Design review of an antibody Fv against a ParD family antitoxin

The target is a type II toxin-antitoxin system ParD family antitoxin from a Chloroflexota bacterium, possibly one domain of it: MLEQPAIKALEVIANTLVGTGRYQTQTEAIRGIAIEQVNRKISLYESRVKRFEKKHRANFEIFGKRLRGRATIRQEDEWMEWEAALAMLAAWRNAKKAIEN

The starting Fv, with each chain numbered sequentially, is: VH: EVQLQESGPSLVKPSQTLSLTCSVTGDSGDFFRWSWIRKFPGNKLEYMGYIRYSGYQVYHPSLKSRISITRDTSKNQYYLQLNSVTTEDTATYYCASHLGEVWGAGTTVTVSS VL: DIVLTQSPATLSVTPGDSVSLSCRASQSNDIMNHWYQQKSHESPRLLIKYAFILMSGIPSRFSGSGSGTDFTLSINSVETEDFGMYFCQQLSPSLSTFGGGTKLEIK

Modelled complex:
């Protein structure tokens, strides 16, 4: 359960955003703050995934198939890092969908 | 769905070799690591080691002189061999997928005269 | 290798209490931290992967947080089925390790 002071701080920020014209209502402002944080995380993990895709000239599925039976230790470690980034990206995208509903 | 099952002896005498098999059934789309983990009396877990898809093994430093983890890809089986066991090797032994999403039921091995 | 220190070693609570379990890593491993529950006579069960991603089928009263060296498993309103051992695990290219565990027991 959120504490009263934390809720009040969020309300203060939201009301300021409404007062400055960034959003029309407090509800829209609070939702906008949440979306901005989620978008920041999505961008972070999208960037990591894109770096792997560019480095290996493949998507994750193709990269994994290339490793079967002949992966180096470094390639297996990169596979794990890439898989983790995809899992995180999916989690933040799901959070965004939940907020937007 | 992936299922793991450990098999092997429940009783091993000191100084003998403990040999266990992990049989993997179902979709084994996980290709990265297959691990052996044991739980001692007193609820402490020890990550014994793993084998990578490439065949590369990594072992706990305290076990390195007497442990071997191998695989037979045609049988989809993974093996643990622990040489020169003592009563301190009494534990429940598990195999698990690399992300820890799937574990076998475990097999309890007692090392006793 | 990364050493994981779990605290407390034992946590005695009444059903309905909310609790937090700590896992501290000797060096940063980002979000490469997993949480397991193990009840008596059962295999470990993965609750949370990558510090905060709740596994399918795990009740929403469980949550994970943290990054770097400090990780927390939280249980909001403990239920009788939650009593048992809780382990954190770090994932490492060299060797994975477990924390020493926290026993969650009824007061």
């Amino acid at each position: 359960m959120l504490e009263q002071p934390a809720i009040k701080a969020l309300e203060v920020i939201a009301n300021t955003l409404v007062g400055t014209g960034r959003y029309q209502t407090q509800t829209e402002a609070i939702r906008g703050i949440a979306i901005e944080q989620v978008n920041r995380k999505i961008s972070l993990y999208e960037s990591r995934v894109k770096r792997f895709e560019k480095k290996h000239r493949a998507n994750f599925e193709i990269f994994g198939k290339r490793l079967r039976g002949r992966a180096t230790i470094r390639q297996e470690d990169e596979w794990m890092e890439w898989e983790a980034a995809l899992a995180m990206l999916a989690a933040w995208r799901n959070a965004k969908k939940a907020i937007e509903n | 769905e992936v299922q793991l099952q450990e098999s092997g002896p429940s009783l091993v005498k000191p100084s003998q070799t403990l040999s266990l098999t992990c049989s993997v059934t179902g979709d084994s789309g996980d290709f990265f690591r297959w691990s052996w983990i044991r739980k001692f009396p007193g609820n402490k877990l020890e990550y014994m080691g793993y084998i990578r898809y490439s065949g590369y093994q990594v072992y706990h430093p305290s076990l390195k002189s007497r442990i071997s983890i191998t695989r037979d890809t045609s049988k989809n089986q993974y093996y643990l061999q622990l040489n020169s066991v003592t009563t301190e090797d009494t534990a429940t032994y598990y195999c698990a997928s690399h992300l820890g999403e799937v574990w076998g039921a475990g097999t309890t091995v007692t090392v006793s005269s | 290798d990364i050493v994981l220190t779990q605290s407390p070693a034992t946590l005695s609570v009444t059903p309905g209490d909310s609790v937090s379990l700590s896992c501290r890593a000797s060096q940063s491993n980002d979000i490469m931290n997993h949480w397991y529950q193990q009840k008596s006579h059962e295999s470990p069960r993965l609750l949370i992967k990558y510090a905060f991603i709740l596994m399918s089928g795990i009740p929403s009263r469980f949550s994970g947080s943290g990054s770097g060296t400090d990780f927390t498993l939280s249980i909001n309103s403990v239920e009788t089925e939650d009593f048992g051992m809780y382990f954190c695990q770090q994932l490492s290219p060299s060797l994975s390790t477990f924390g020493g565990g926290t026993k969650l027991e009824i007061k």

All structures and binding effects described here are computed predictions, not laboratory measurements.

If heavy Arg52 in CDR-H2 is mutated to Lys, the Fv is predicted to bind just as strongly. The arginine forms salt bridges with target Glu76 and Asp77 and a hydrogen bond to the backbone of Ile73. Lysine keeps the Asp77 bridge and lies against Ile73 and Glu76, which suggests that either cation suits this acidic patch. The starting design remains the incumbent.

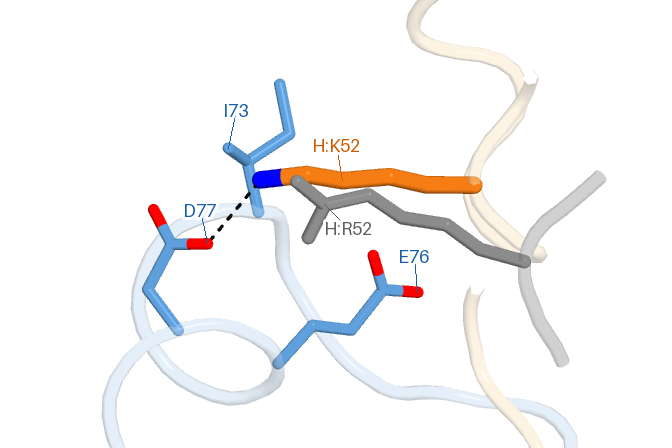
Heavy Arg52 to Lys beside target Ile73, Glu76 and Asp77, with the old side chain gray, the new one orange and target residues blue. In every panel, a dashed line is a polar contact in that particular model; the text goes by what most predictions agree on, which may be fewer bonds.

The binder is altered by heavy Leu99 to Met in CDR-H3, and its modelled grip stays as it was. Both hydrophobic side chains only graze target Glu83, so the exchange offers little to gain or lose. Leucine stays.

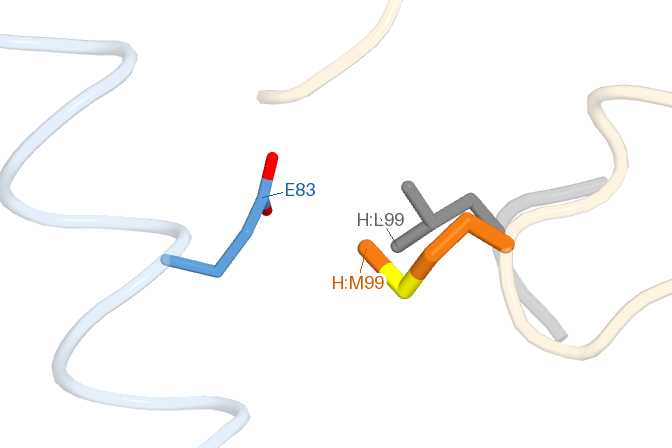
Heavy Leu99 to Met near target Glu83.

The light Phe52 to Asn variant is set against the incumbent, and its predicted binding is indistinguishable. In CDR-L2 the phenyl ring rests on target Met88 and Trp92, while the small polar amide reaches Ala91 instead. The pose shifts, and heavy Arg52 loses its hydrogen bond to target Ile73, as light Tyr50 does its contact with Ala84. The contacts do not explain why these losses come without a penalty. The mutation is not kept.

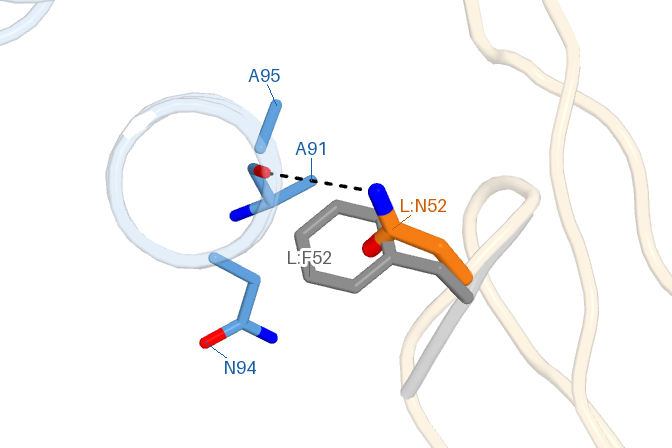
Light Phe52 to Asn with target Ala91, Asn94 and Ala95, the old binder overlaid on the new pose.

If light Pro93 in CDR-L3 becomes Gly, binding is likely to be comparable. Neither residue makes lasting contact with the target, and the extra backbone freedom of glycine brings no apparent benefit. Proline stays.

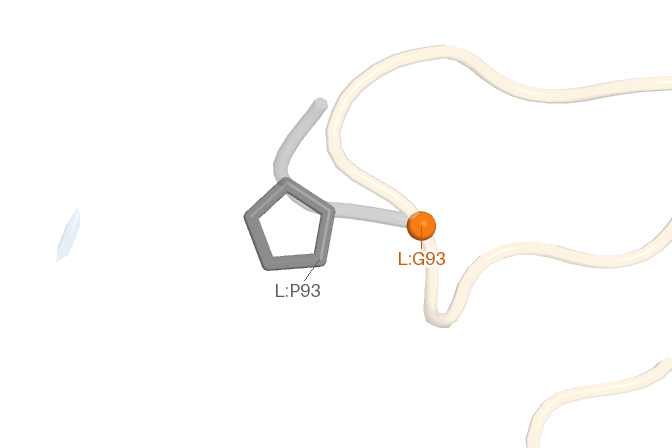
Light Pro93 to Gly, the old binder overlaid on the new pose, with no target residue near enough to draw.

With heavy Ser54 to Gly in CDR-H2, interaction with the target is expected to be unaffected. Serine hydrogen-bonds to target Glu76 through both side chain and backbone, whereas glycine just brushes Ala71 and Glu76. Those bonds seem to be worth little, perhaps because water can replace them. The incumbent stands.

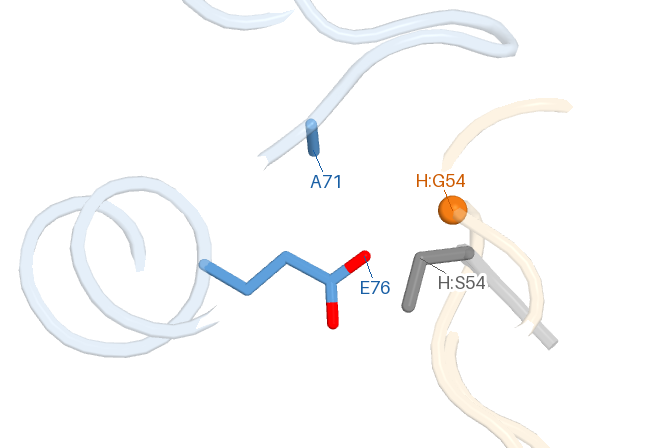
Heavy Ser54 to Gly beside target Ala71 and Glu76.

If the Fv carries both heavy Tyr56 to Trp and light Asp30 to Glu, it is predicted to bind about as strongly. In CDR-H2 the indole covers target Ile73 as the phenol did. In CDR-L1 the aspartate has only a marginal contact with target Arg48, and the longer glutamate holds none. Neither mutation is kept.

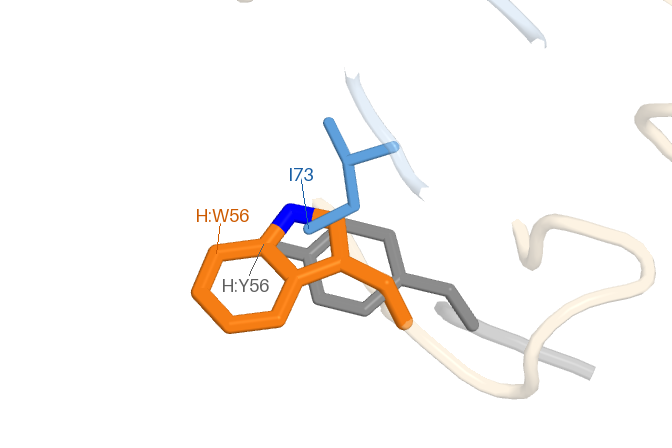
Heavy Tyr56 to Trp against target Ile73.

Heavy Tyr56 is changed to Val, and the computed grip is much as it was. Tyrosine leans on target Ile73, but the variant cannot be placed on the target reliably. Its contacts are therefore unknown, and the tie is weak evidence that a small side chain will do. Tyrosine stays.

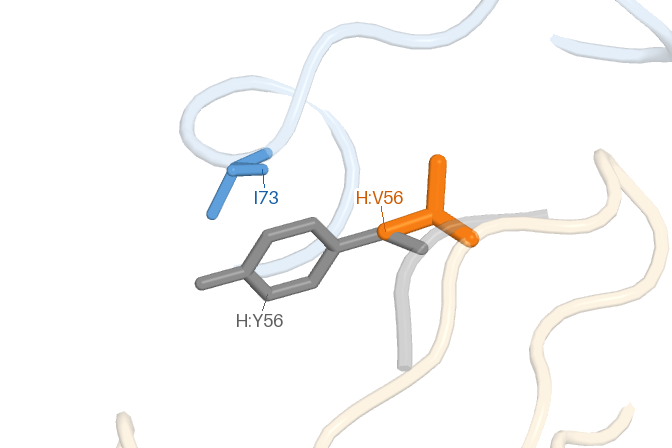
Heavy Tyr56 to Val near target Ile73, the variant overlaid on the earlier design's pose.

The heavy Gly29 to Leu variant is compared with the incumbent, and its predicted binding is superior. Neither residue at this CDR-H1 position holds on to the target, but the neighbours change. Heavy Asp30 and Phe31 now lie against target Arg68, and Asp30 forms a backbone-to-backbone hydrogen bond with Gly69, while heavy Ser54 gives up its backbone bond to Glu76. Replacing a flexible glycine plausibly settles CDR-H1 into a shape that fits the target's loop. This variant becomes the incumbent.

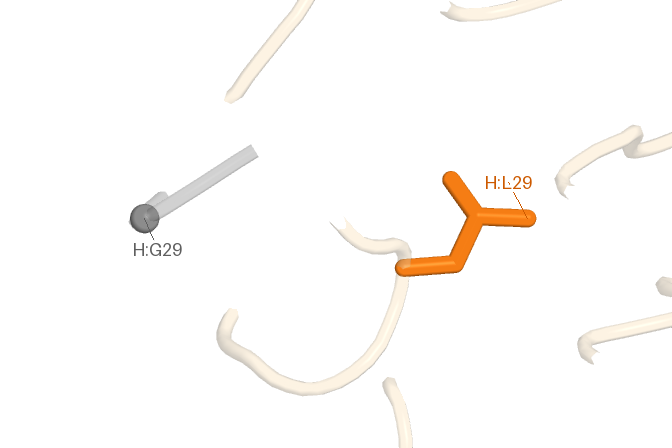
Heavy Gly29 to Leu, the old binder overlaid on the new pose, with no target residue near enough to draw.

If heavy Asp30 to Arg and heavy Tyr56 to Trp are made together, binding is likely to be poorer. The aspartate has a salt bridge with target Arg68 and the backbone bond to Gly69, whereas arginine scarcely reaches Arg68. Heavy Phe31 also comes away from target Leu67, Arg68 and Trp79. Trp56 still covers target Ile73 and was tolerated in an earlier pairing, so the likelier cause is a positive charge facing Arg68. Both mutations are dropped.

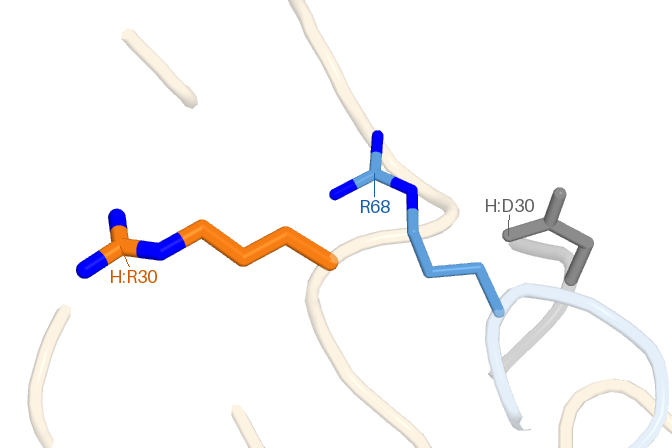
Heavy Asp30 to Arg near target Arg68, the old binder overlaid on the new pose.

With heavy Phe32 to Arg and heavy Tyr56 to Ile, interaction with the target is predicted to be disfavoured. Phe32 in CDR-H1 nestles against target Glu76, Trp79 and Met80, and its backbone hydrogen-bonds to Glu76. Arginine keeps none of this, and the salt bridge from heavy Asp27 to target Arg68 goes too. Ile56 still meets target Ile73, so suspicion falls on the charge replacing a ring on a largely nonpolar surface, though the pair is not separated. Neither is kept.

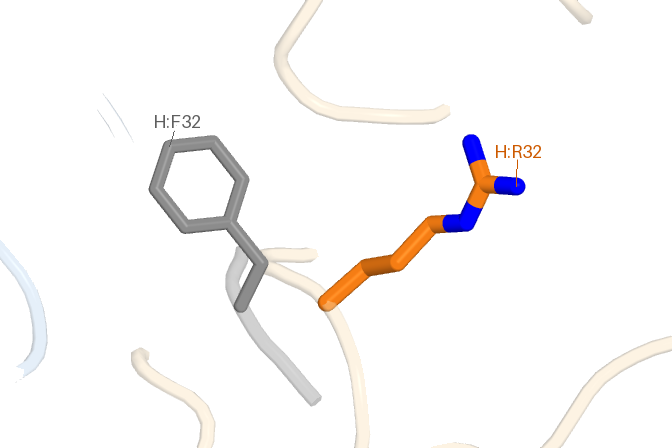
Heavy Phe32 to Arg, the old binder overlaid on the new pose, with no target residue near enough to draw.

If the Fv takes heavy Asp27 to Gly and heavy Asp30 to Tyr, it is expected to bind less strongly. Both CDR-H1 aspartates form salt bridges with target Arg68. Gly27 makes no stable contact, and Tyr30 keeps the packing against Arg68 and the backbone bond to Gly69 but supplies no charge. Heavy Tyr53 also loses its hydrogen bond to target Gly69. Charge pairing with Arg68 appears to matter, though the share of each aspartate is unknown. Both stay.

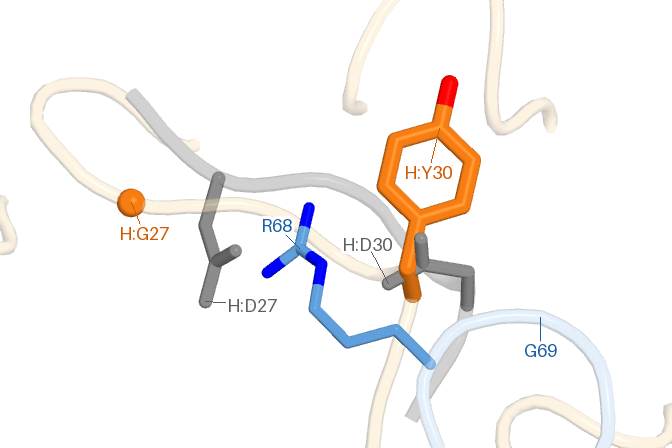
Heavy Asp27 to Gly and Asp30 to Tyr beside target Arg68 and Gly69.

The binder is altered by heavy Phe31 to Tyr, and its predicted grip loosens. Phenylalanine sits among target Leu67, Arg68 and Trp79, while tyrosine finds no settled contact. The backbone bonds from heavy Asp30 to target Gly69 and from heavy Phe32 to target Glu76 also disappear. The site probably lacks room or a polar partner for the added hydroxyl, and the loop is displaced as a result. Phenylalanine stays.

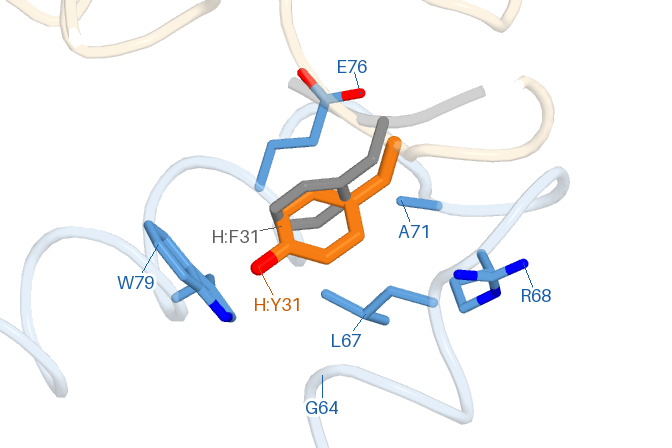
Heavy Phe31 to Tyr among target Gly64, Leu67, Arg68, Ala71, Glu76 and Trp79.

The heavy Tyr53 to Arg variant is set against the incumbent, and its modelled binding is inferior. The CDR-H2 tyrosine lies over target Gly69 and hydrogen-bonds to its backbone, whereas arginine only skims it. Heavy Asp30 loses its own bond to Gly69, and heavy Phe31 leaves target Leu67 and Arg68. A flat ring suits the exposed backbone of a glycine, and a cation may be unwelcome between target Arg68 and Arg70. The mutation is dropped.

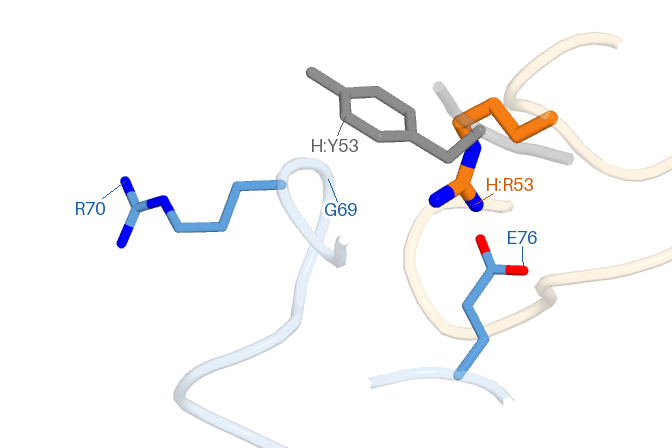
Heavy Tyr53 to Arg near target Gly69, Arg70 and Glu76.

If heavy Glu101 to Tyr and light Phe52 to Met are made together, binding is likely to be better. Glu101 in CDR-H3 puts a negative charge close to target Glu83, and tyrosine replaces that repulsion with a hydrogen bond. Light Phe52, which in the incumbent touches target Met88 and Ala91, gives way to a flexible methionine against Met88 and Trp92. Heavy Arg33 gains a salt bridge with target Glu76 and heavy Leu99 reaches Trp79, while heavy Phe32 loses its backbone bond to Glu76. Charge relief is an appealing explanation, but neither mutation is tested alone. Both enter the new incumbent.

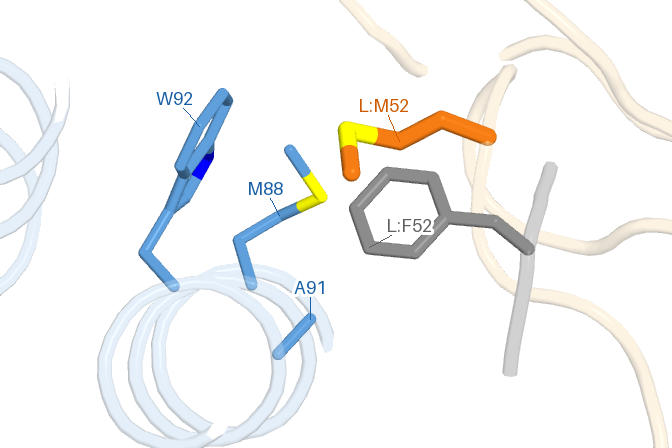
Light Phe52 to Met beside target Met88, Ala91 and Trp92.

With heavy Tyr56 to Ile alone, predicted interaction with the target is unaffected. Tyrosine now only brushes target Ile73, and isoleucine makes no lasting contact. The position looks peripheral, which strengthens the inference that heavy Phe32 to Arg caused the earlier loss. Tyrosine stays.

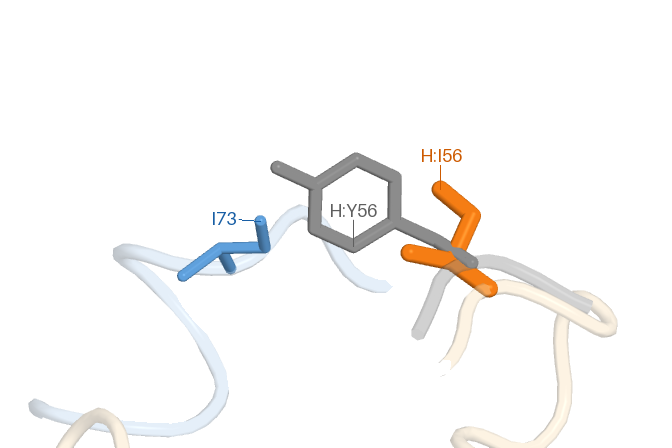
Heavy Tyr56 to Ile near target Ile73.

If light Met32 in CDR-L1 is mutated to Tyr, the Fv is predicted to bind more strongly. Both side chains rest on target Met80 and Ala84. Heavy Phe32 regains its backbone bond to target Glu76, and heavy Arg33 loses its bridge to that residue. The contacts alone do not account for the gain, but a broad, rigid ring may cover this helix face more snugly. This variant becomes the incumbent.

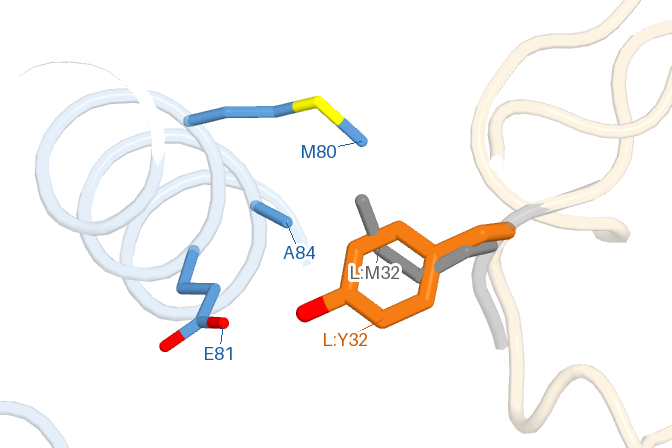
Light Met32 to Tyr beside target Met80, Glu81 and Ala84.

The binder is altered by light Ile53 to Thr in CDR-L2, and its computed grip is unchanged. Isoleucine spans target Ala87, Met88 and Ala91. Threonine keeps only Ala87 but hydrogen-bonds to its backbone, while light Met52 picks up Ala91. The trade appears even, and isoleucine stays.

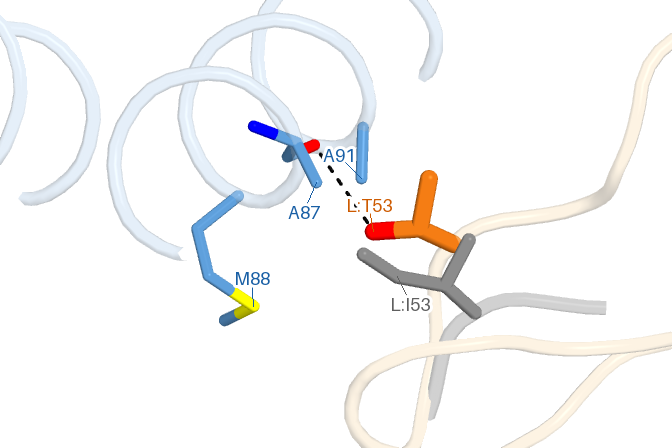
Light Ile53 to Thr beside target Ala87, Met88 and Ala91.

The best design carries heavy Gly29 to Leu, heavy Glu101 to Tyr, light Met32 to Tyr and light Phe52 to Met. Its predicted binding is far better than that of the start, with moderate confidence in the modelled interface.

Its sequence is: VH: EVQLQESGPSLVKPSQTLSLTCSVTGDSLDFFRWSWIRKFPGNKLEYMGYIRYSGYQVYHPSLKSRISITRDTSKNQYYLQLNSVTTEDTATYYCASHLGYVWGAGTTVTVSS VL: DIVLTQSPATLSVTPGDSVSLSCRASQSNDIYNHWYQQKSHESPRLLIKYAMILMSGIPSRFSGSGSGTDFTLSINSVETEDFGMYFCQQLSPSLSTFGGGTKLEIK

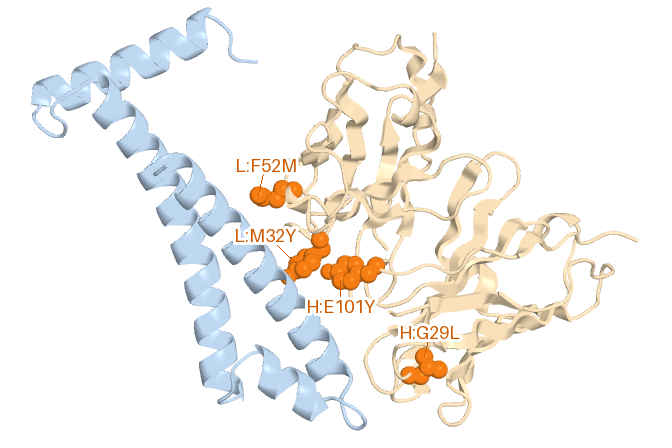
The final complex, with the target pale blue, the binder pale orange and side chains that differ from the start as orange spheres.

The predictions favour a binder that holds both the target's Arg68 to Ala71 loop and the helix after it. At the loop they favour acidic heavy residues 27 and 30 facing target Arg68, leucine over glycine at heavy 29, and heavy Tyr53 over target Gly69. Phenylalanines at heavy 31 and 32 cover the nonpolar surface of target Leu67, Trp79 and Met80. These positions are the most sensitive to change, and the things to avoid are a hydroxyl on heavy Phe31, arginine at heavy 30, 32 or 53, and removal of both aspartates.

Along the helix, the models favour a cation at heavy 52 beside target Glu76 and Asp77, and tyrosine at light 32 over target Met80 and Ala84. Target Glu83 is met by hydrogen bonds from heavy Tyr101 and light Tyr50 and a salt bridge from light Lys49, so an acid nearby is probably best avoided. Light Met52 and Ile53 cover the stretch from target Ala87 to Trp92, although polar replacements at these positions tie. The substitutions tried at heavy 54, 56 and 99 and light 93 offer no predicted gain.